The target is the CRISPR system Cms protein Csm2 from Chromatiaceae.

Target sequence: MDLSRVRFGANLEAQLFNEVAQRCAKTISESNQRCNKPSQLRRFYDELLMWVAKVEQAPERFAEYRPFILMLNAKAAYAKGRDLVDANFVALLNHCLRQAEDAKTLGQVKLFLEAFLGFYKAERPREN

Starting nanobody, numbered sequentially along the chain: DVQLVESGGGLVQPGGSLRLSCAASGFTFSTAEMSWFRQAPGKEREFIGAIIADPDFTYYADSEKGRFTISRDNSKNTLYLQMNSLRPEDTAVYYCAAIKIEFRRNPTVKMYWGQGTLVTVSS

In silico complex, binder last:
């Protein structure tokens, strides 16, 4: 899976939250129909939102929260071992979360995954 | 009341091993996400690893892979950190932490910390 355009920081590509997110959603929707149900992928986003809220309340405490944000990677690897998600989703999540180095980049990751899930629902519209 | 009490710290020679314990009370231990951190003098608190319940799955910081093992005993409400091949750079106060994530009413994350146990690695 090509993640080279999924980049966060100071200079965002104009298509990051559109074409780039849509391509990721299409690739993952097609990679394994037996896993990656929209509800499974949404659980990771929902947990991320709780950490985003904590960071927004106290950006200076980001370093304290970062290990638990990154622990979502461990939870995704566990879910992959249970055939709930596949290697492509785990790679996307890891690539995004490793770039969340402060409140700003965490917010960008949140927006990207929100866009991704929106496109993903469109790819698998009758699944939970 | 959530309480976390670390023990098992002490002086150990380089290359030695040490097992730390964290006695937990005031929450459902078997379903909790538990973790270990350390803080060397003058440094920021550093993540070591975590254990996630149902079934137990462990996650480690990249820098600590291979030397440290996290486990727990639900019958004793105790979290463990087995440390092998200790180096002087491992000298720190070691903390356990519990994470409670609630999705139901007001989705919230709460973190609870122990008071720490000192590990000194010295010749």
């Amino acid at each position: 899976m090509d993640l080279s355009r999924v980049r966060f920081g100071a200079n965002l590509e104009a298509q990051l939250f559109n074409e780039v997110a849509q391509r990721c959603a299409k690739t993952i929707s097609e990679s394994n129909q037996r896993c990656n149900k929209p509800s499974q992928l949404r659980r990771f986003y929902d947990e991320l939102l709780m950490w985003v809220a904590k960071v927004e309340q106290a950006p200076e405490r980001f370093a304290e929260y970062r290990p638990f944000i990154l622990m979502l990677n461990a939870k995704a690897a566990y879910a992959k071992g249970r055939d709930l998600v596949d290697a492509n989703f785990v790679a996307l999540l890891n690539h995004c979360l490793r770039q969340a180095e402060d409140a700003k980049t965490l917010g960008q990751v949140k927006l990207f995954l929100e866009a991704f899930l929106g496109f993903y629902k469109a790819e698998r519209p009758r699944e939970n | 009341d959530v309480q976390l009490v670390e023990s098992g710290g002490g002086l150990v020679q380089p290359g030695g091993s040490l097992r730390l314990s964290c006695a937990a009370s005031g929450f459902t231990f078997s379903t909790a996400e538990m973790s270990w951190f350390r803080q060397a003098p003058g440094k920021e608190r550093e993540f070591i690893g975590a254990i996630i319940a149902d079934p137990d799955f462990t996650y480690y910081a990249d820098s600590e892979k291979g030397r440290f093992t996290i486990s727990r005993d639900n019958s004793k409400n105790t979290l463990y950190l087995q440390m092998n091949s200790l180096r002087p750079e491992d000298t720190a106060v070691y903390y356990c932490a519990a994470i409670k994530i609630e999705f139901r009413r007001n989705p919230t994350v709460k973190m609870y910390w122990g008071q720490g146990t000192l590990v000194t690695v010295s010749s």

All structures and binding effects here are computed, and only experiments could confirm them.

## Candidate 1: position 99

The swap is I to L at position 99, in the nanobody's CDR3, where isoleucine rests against target W51 and F68. Predicted binding is reduced, and the starting design remains the parent. The candidate cannot be placed reliably on the target, so there are no contacts to explain the drop. The two residues are equal in size, which suggests that shape matters here.

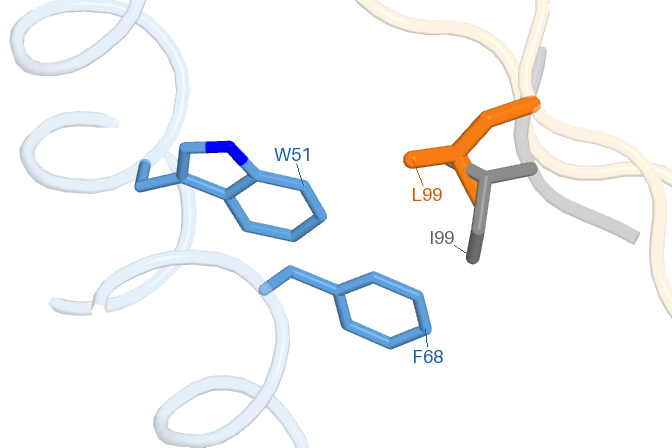
I to L at position 99 beside target W51 and F68, with the old side chain gray, the new one orange and target residues blue. Dashes in these pictures mark polar contacts in a single prediction; some don't hold up in repeat predictions, and the text doesn't count them.

## Candidate 2: positions 102 and 103

Two CDR3 swaps come together: E to D at position 102 and F to W at position 103. E102 has no lasting contact with the target, while F103 touches target M50. The pair ranks lower than the parent and is dropped. Its modelled binding position is uncertain, and neither swap can be blamed individually.

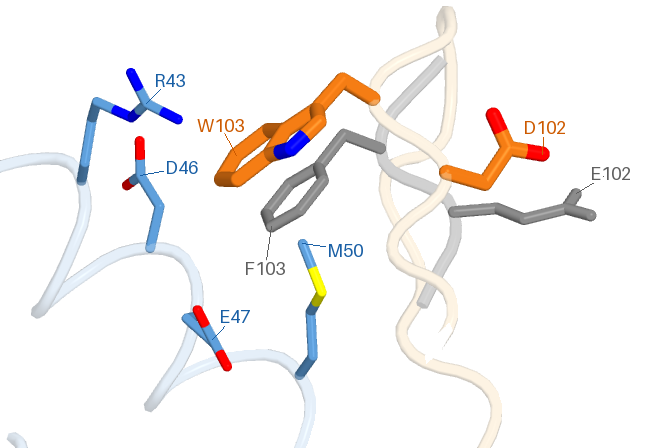
E to D at position 102 and F to W at position 103, with target R43, D46, E47 and M50.

## Candidate 3: position 55

In CDR2, P to E at position 55 replaces a proline that lies against target Y78. Predicted binding is essentially unchanged, and the parent stays. Glutamate still touches target Y78, while binder I52 loses contact with target M71. The proline ring appears dispensable.

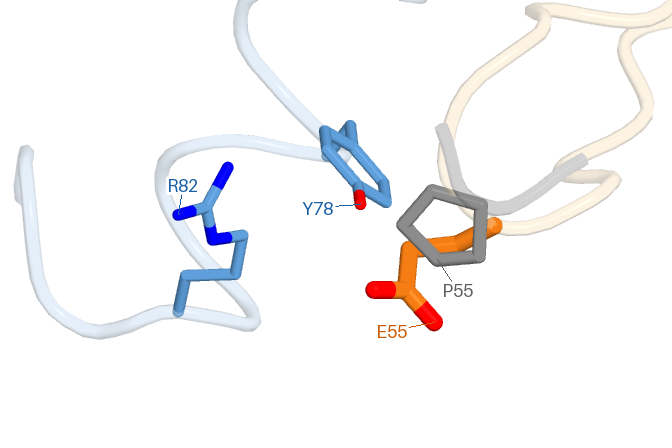
P to E at position 55, with target Y78 and R82.

## Candidate 4: positions 33 and 59

This candidate combines E to A at position 33 in CDR1 with Y to F at position 59 in CDR2. E33 forms a salt bridge with target K75 but also sits near the negative charge of target E47. Y59 touches target M71 and A74. The combination is predicted to impair binding and is set aside. No dependable model of the complex emerges. Alanine cannot form the salt bridge, a plausible cost, but losing the tyrosine hydroxyl could also matter.

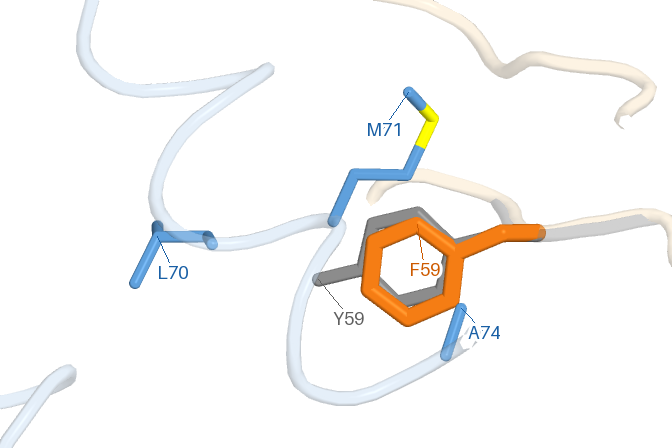
Y to F at position 59, laid onto the parent's pose, with target L70, M71 and A74.

## Candidate 5: positions 101 and 111

The swaps are I to F at position 101 and M to I at position 111, both in CDR3. I101 touches target M50, and M111 lies against target W51, E64, Y65 and F68. The candidate ranks far higher and becomes the parent.

F101 reaches target E47 and W51 as well as M50. I111 gives up target E64 but keeps the aromatic neighbours. The phenyl ring probably covers more of this largely hydrophobic surface, and isoleucine may fit with less loss of flexibility than methionine. The gain belongs to the pair, since neither swap is made alone.

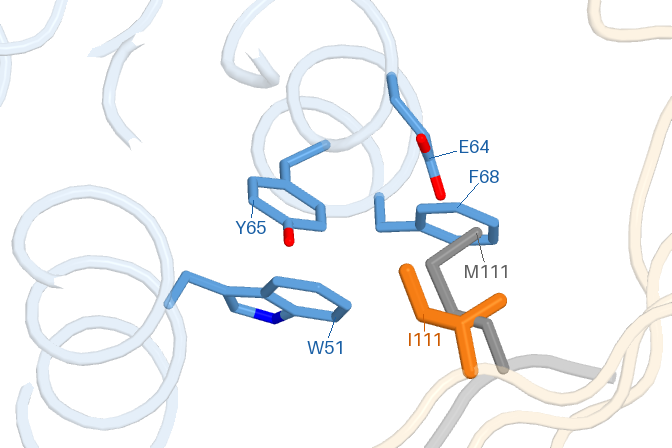
M to I at position 111, with target W51, E64, Y65 and F68.

## Candidate 6: position 33

E to D at position 33 shortens the acidic side chain that pairs with target K75 and lies near target E47. Predicted binding is improved, and the swap is carried forward. D33 keeps the salt bridge without the close approach to the like charge, so it likely retains the attraction with less repulsion.

Shifts elsewhere may contribute. Binder A97 now meets target F68, binder I111 reaches target K54, and framework W113 hydrogen-bonds to target E64, while binder I52 leaves target M71.

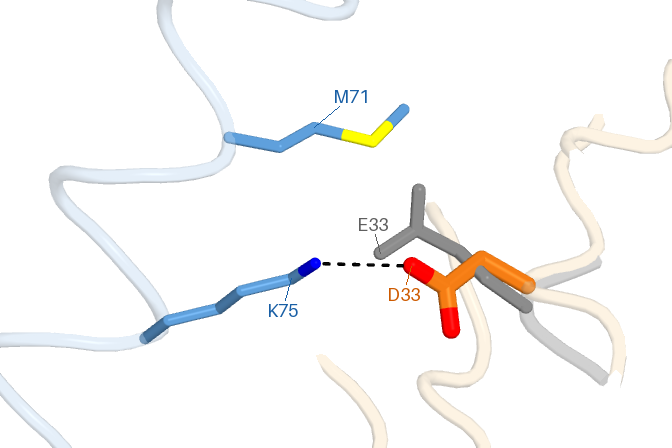
E to D at position 33, with target M71 and K75.

## Candidate 7: position 99

I to V at position 99 removes one carbon from the side chain facing target W51 and F68. This is predicted to improve binding, and the candidate becomes the parent. Valine touches the same residues, so the contacts alone do not explain the gain. Taken with the leucine result, it suggests a tight space that suits a compact side chain branched close to the backbone.

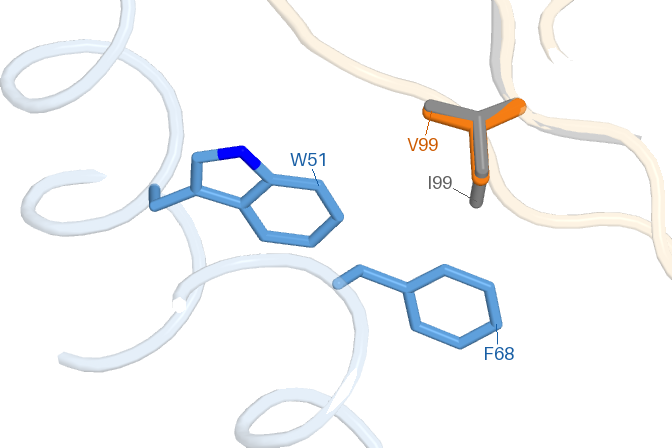
I to V at position 99, with target W51 and F68.

## Candidate 8: position 50

A to L at position 50 enlarges a CDR2 residue that touches target M71. Predicted binding is sharply reduced, so the parent keeps alanine. Leucine still meets that methionine, but contacts disappear between binder F57 and target K75 and between binder Y59 and target M71. The hydrogen bond from binder W113 to target E64 also goes. The extra bulk probably keeps the surrounding interface from closing.

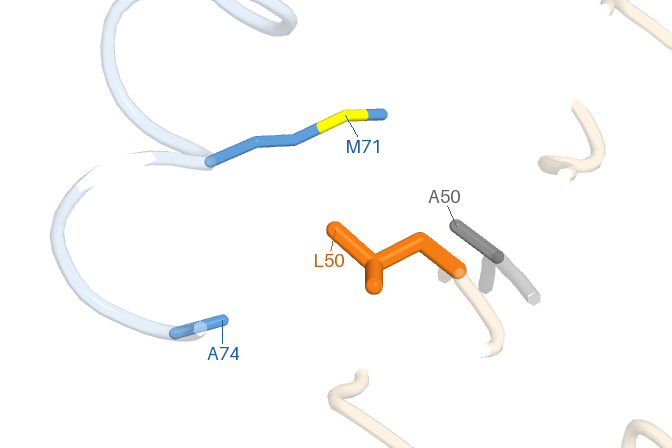
A to L at position 50, with target M71 and A74.

## Candidate 9: positions 55 and 57

CDR2 receives P to L at position 55 and F to T at position 57. P55 touches target Y78, while F57 spans target A74, K75 and Y78. The candidate ranks lower and is not kept. Both new residues touch only target Y78, although binder D33 gains contact with target M71 and binder F47 with target P67. The shorter reach at position 57 is a likely cause, but this pair does not isolate it.

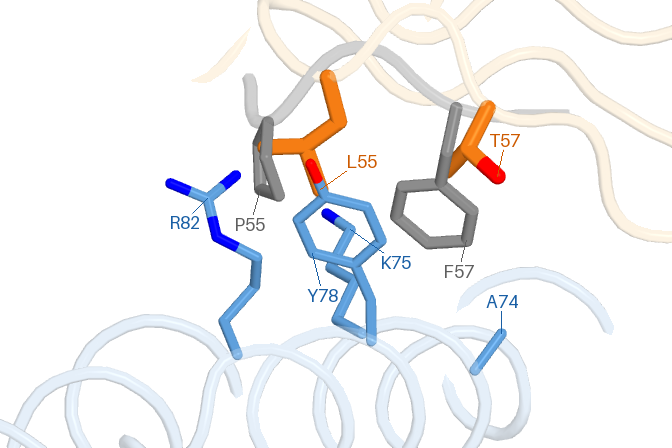
P to L at position 55 and F to T at position 57, with target A74, K75, Y78 and R82.

## Candidate 10: positions 30 and 57

Here S to N at position 30 accompanies F to V at position 57. S30, in CDR1, makes no consistent target contact, and F57 lies across target A74, K75 and Y78. Together the swaps are predicted to impair binding, leaving the parent in place. N30 also finds no stable partner, V57 retains only target Y78, and binder I52 picks up target M71. The missing ring seems the more probable cause.

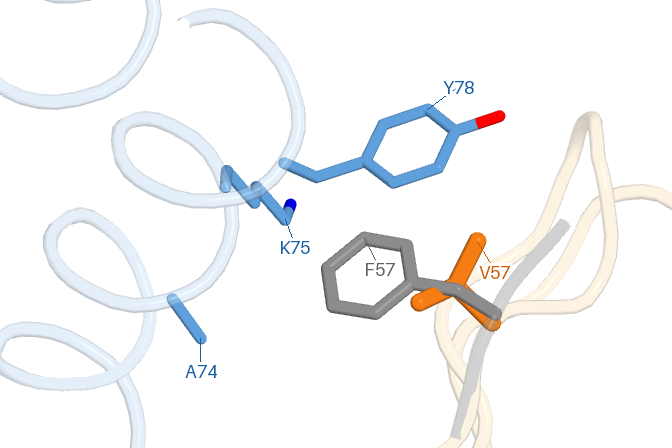
F to V at position 57, with target A74, K75 and Y78.

## Candidate 11: position 57

F to L at position 57 puts an aliphatic side chain in place of the ring covering target A74, K75 and Y78. Predicted binding is reduced, and phenylalanine stays. Leucine reaches only target Y78. Elsewhere, binder F47 gains target P67 and binder A97 loses target F68. This lone swap suggests that hydrophobicity is not enough: the broad, flat ring probably spans a turn of the target helix that smaller side chains cannot.

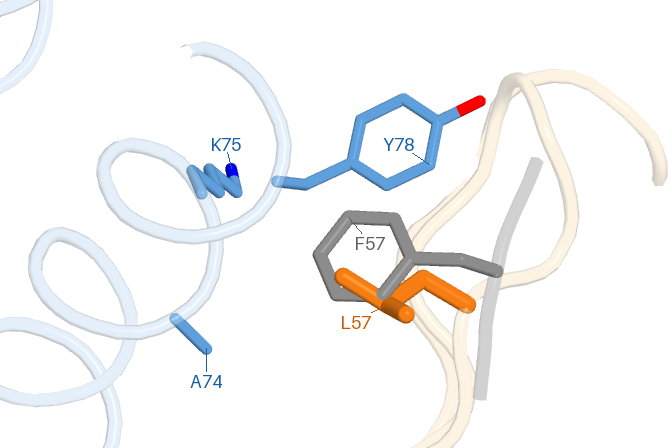
F to L at position 57, with target A74, K75 and Y78.

## Candidate 12: position 52

The swap is I to Y at position 52, a CDR2 residue that leans on target K75. It ranks lower than the parent and is discarded. Tyrosine touches target M71, A74 and K75 and hydrogen-bonds to the backbone of that methionine, but binder A50 and Y59 both lose contact with target M71. The large ring seems to win its contacts at its neighbours' expense.

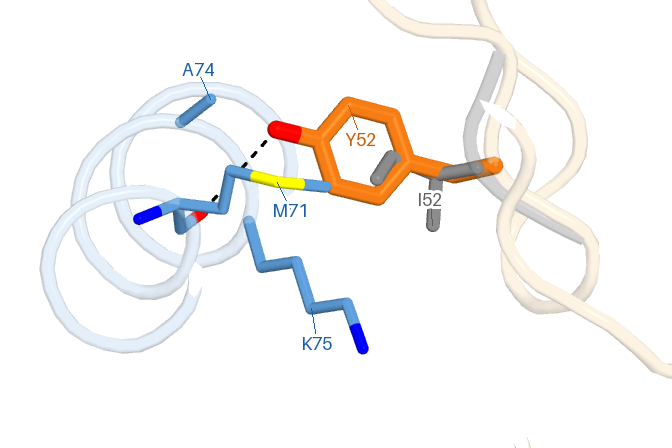
I to Y at position 52, with target M71, A74 and K75.

## Candidate 13: positions 101 and 103

This candidate carries F to E at position 101 and F to I at position 103. F101 covers target E47, M50 and W51, and F103 also meets target M50. It ranks far lower, and both rings stay in the parent.

E101 keeps only target M50, and I103 has no persistent contact. Binder A97 also loses target F68, and binder I111 loses target K54. Reduced hydrophobic coverage and a new negative charge in the region of target E47 could both contribute.

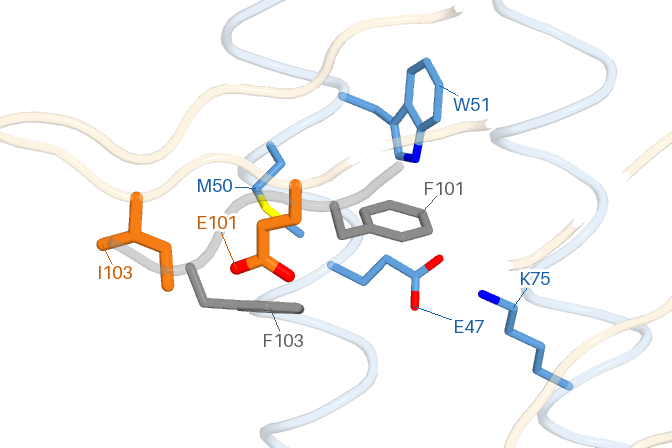
F to E at position 101 and F to I at position 103, with target E47, M50, W51 and K75.

## Candidate 14: position 33

D to E at position 33 returns the starting residue to a site where aspartate pairs with target K75. The reversal is predicted to impair binding, so D33 remains. Glutamate keeps the salt bridge but again comes close to target E47. No other contacts change, which strengthens the inference that the shorter acid helps by avoiding repulsion.

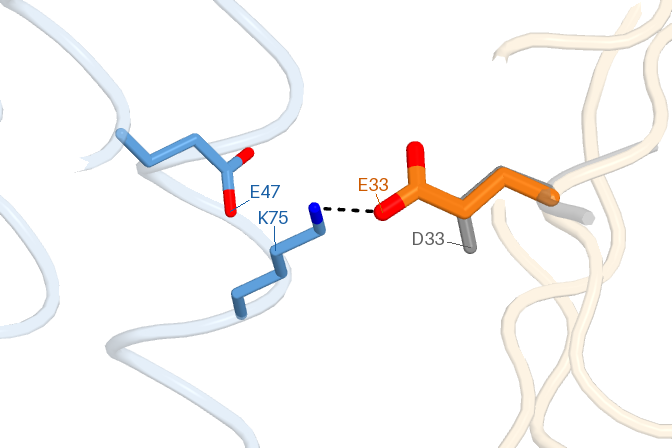
D to E at position 33, with target E47 and K75.

## Candidate 15: positions 57 and 59

F to V at position 57 is paired with Y to K at position 59. F57 contacts target A74, K75 and Y78, and Y59 contacts target M71 and A74. Predicted binding is greatly reduced, and the parent stands. V57 holds only target Y78 and K59 only target A74, while binder F47 gains target P67. The drop exceeds that of candidate 10, which also has V57, suggesting an added cost from putting a charged chain beside this nonpolar patch.

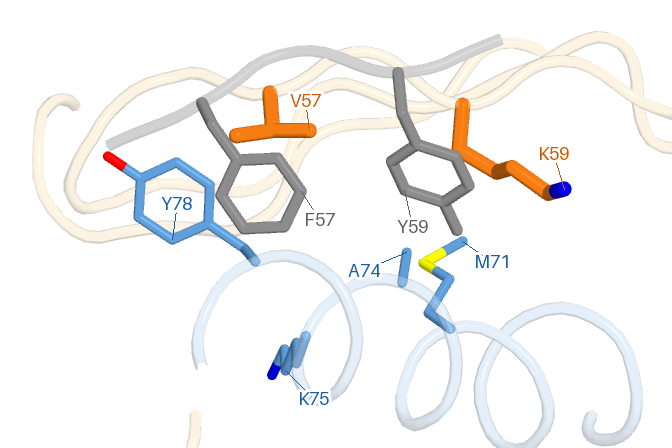
F to V at position 57 and Y to K at position 59, with target M71, A74, K75 and Y78.

## Candidate 16: position 101

F to Y at position 101 adds a hydroxyl to the ring lying against target E47, M50 and W51. The candidate ranks about level with the parent and is not adopted. Tyrosine preserves those contacts and adds hydrogen bonds to target E47 and W51. These bonds may merely repay the cost of removing water from the polar groups.

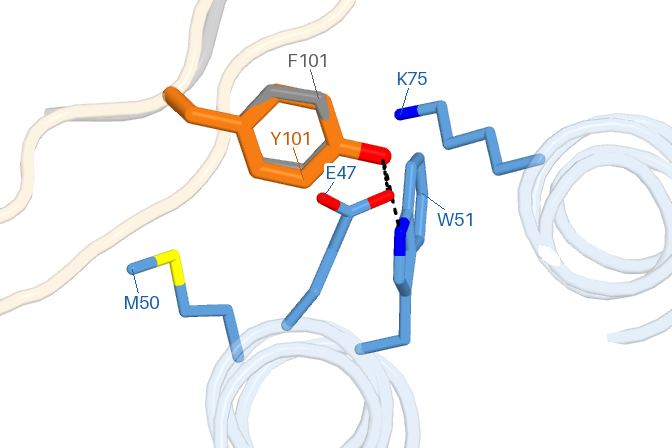
F to Y at position 101, with target E47, M50, W51 and K75.

## Candidate 17: position 55

P to T at position 55 places a small polar residue where proline meets target Y78. Predicted binding is about the same, so the parent is retained. Threonine keeps that contact. Binder D33 gains target M71, binder F47 moves from target M71 to P67, and binder F57 loses target K75. As with glutamate, the position appears tolerant, perhaps because quite different side chains can touch the target's tyrosine.

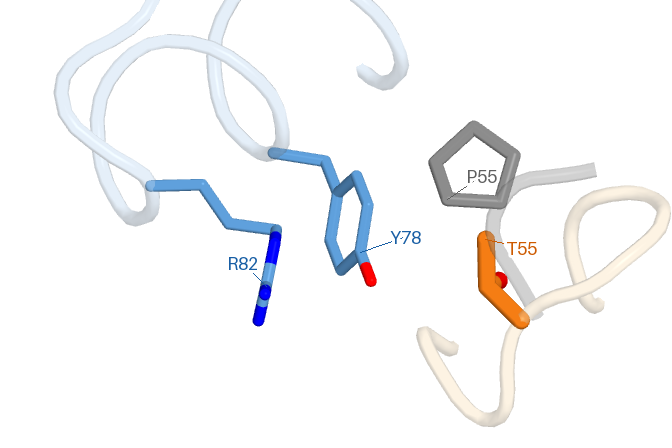
P to T at position 55, with target Y78 and R82.

## What the predictions favor

The best design is candidate 7, which ranks far higher than the start and has a confidently modelled interface. It carries E to D at position 33, I to V at position 99, I to F at position 101 and M to I at position 111.

Final sequence: DVQLVESGGGLVQPGGSLRLSCAASGFTFSTADMSWFRQAPGKEREFIGAIIADPDFTYYADSEKGRFTISRDNSKNTLYLQMNSLRPEDTAVYYCAAVKFEFRRNPTVKIYWGQGTLVTVSS

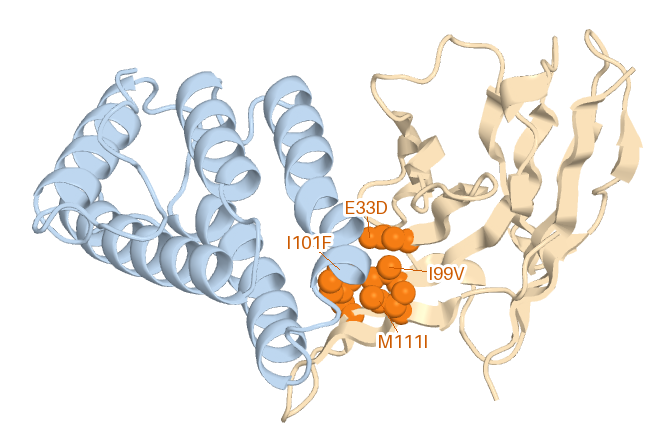
The whole final complex, with the target pale blue, the binder pale orange and side chains that differ from the start as orange spheres.

The predictions favor a binder that covers the target's helical, largely hydrophobic face with closely fitted side chains. In CDR3, that means compact V99 against target W51 and F68, and an aromatic ring, F or Y, at position 101 over target M50 and W51. Binder I111 and F103 extend this patch, though their individual contributions are unresolved. Binder V109 and framework F37, F47 and W113 also contact the target but are never varied.

In CDR2, the preference is for F57 across target A74, K75 and Y78, small A50 against target M71, I52 against target K75, and probably Y59 beside target M71 and A74. Position 55 accepts P, E or T about equally. In CDR1, the short acid D33 is favored, reaching target K75 while staying clear of target E47.

The predictions argue against extra bulk at binder positions 50 and 52, leucine at 99, the longer acid at 33 and smaller nonaromatic residues at 57. Paired swaps also caution against replacing the rings at 59 and 101 with charged side chains. An added hydrogen bond is no guarantee of better predicted binding, especially when neighbouring residues lose their contacts.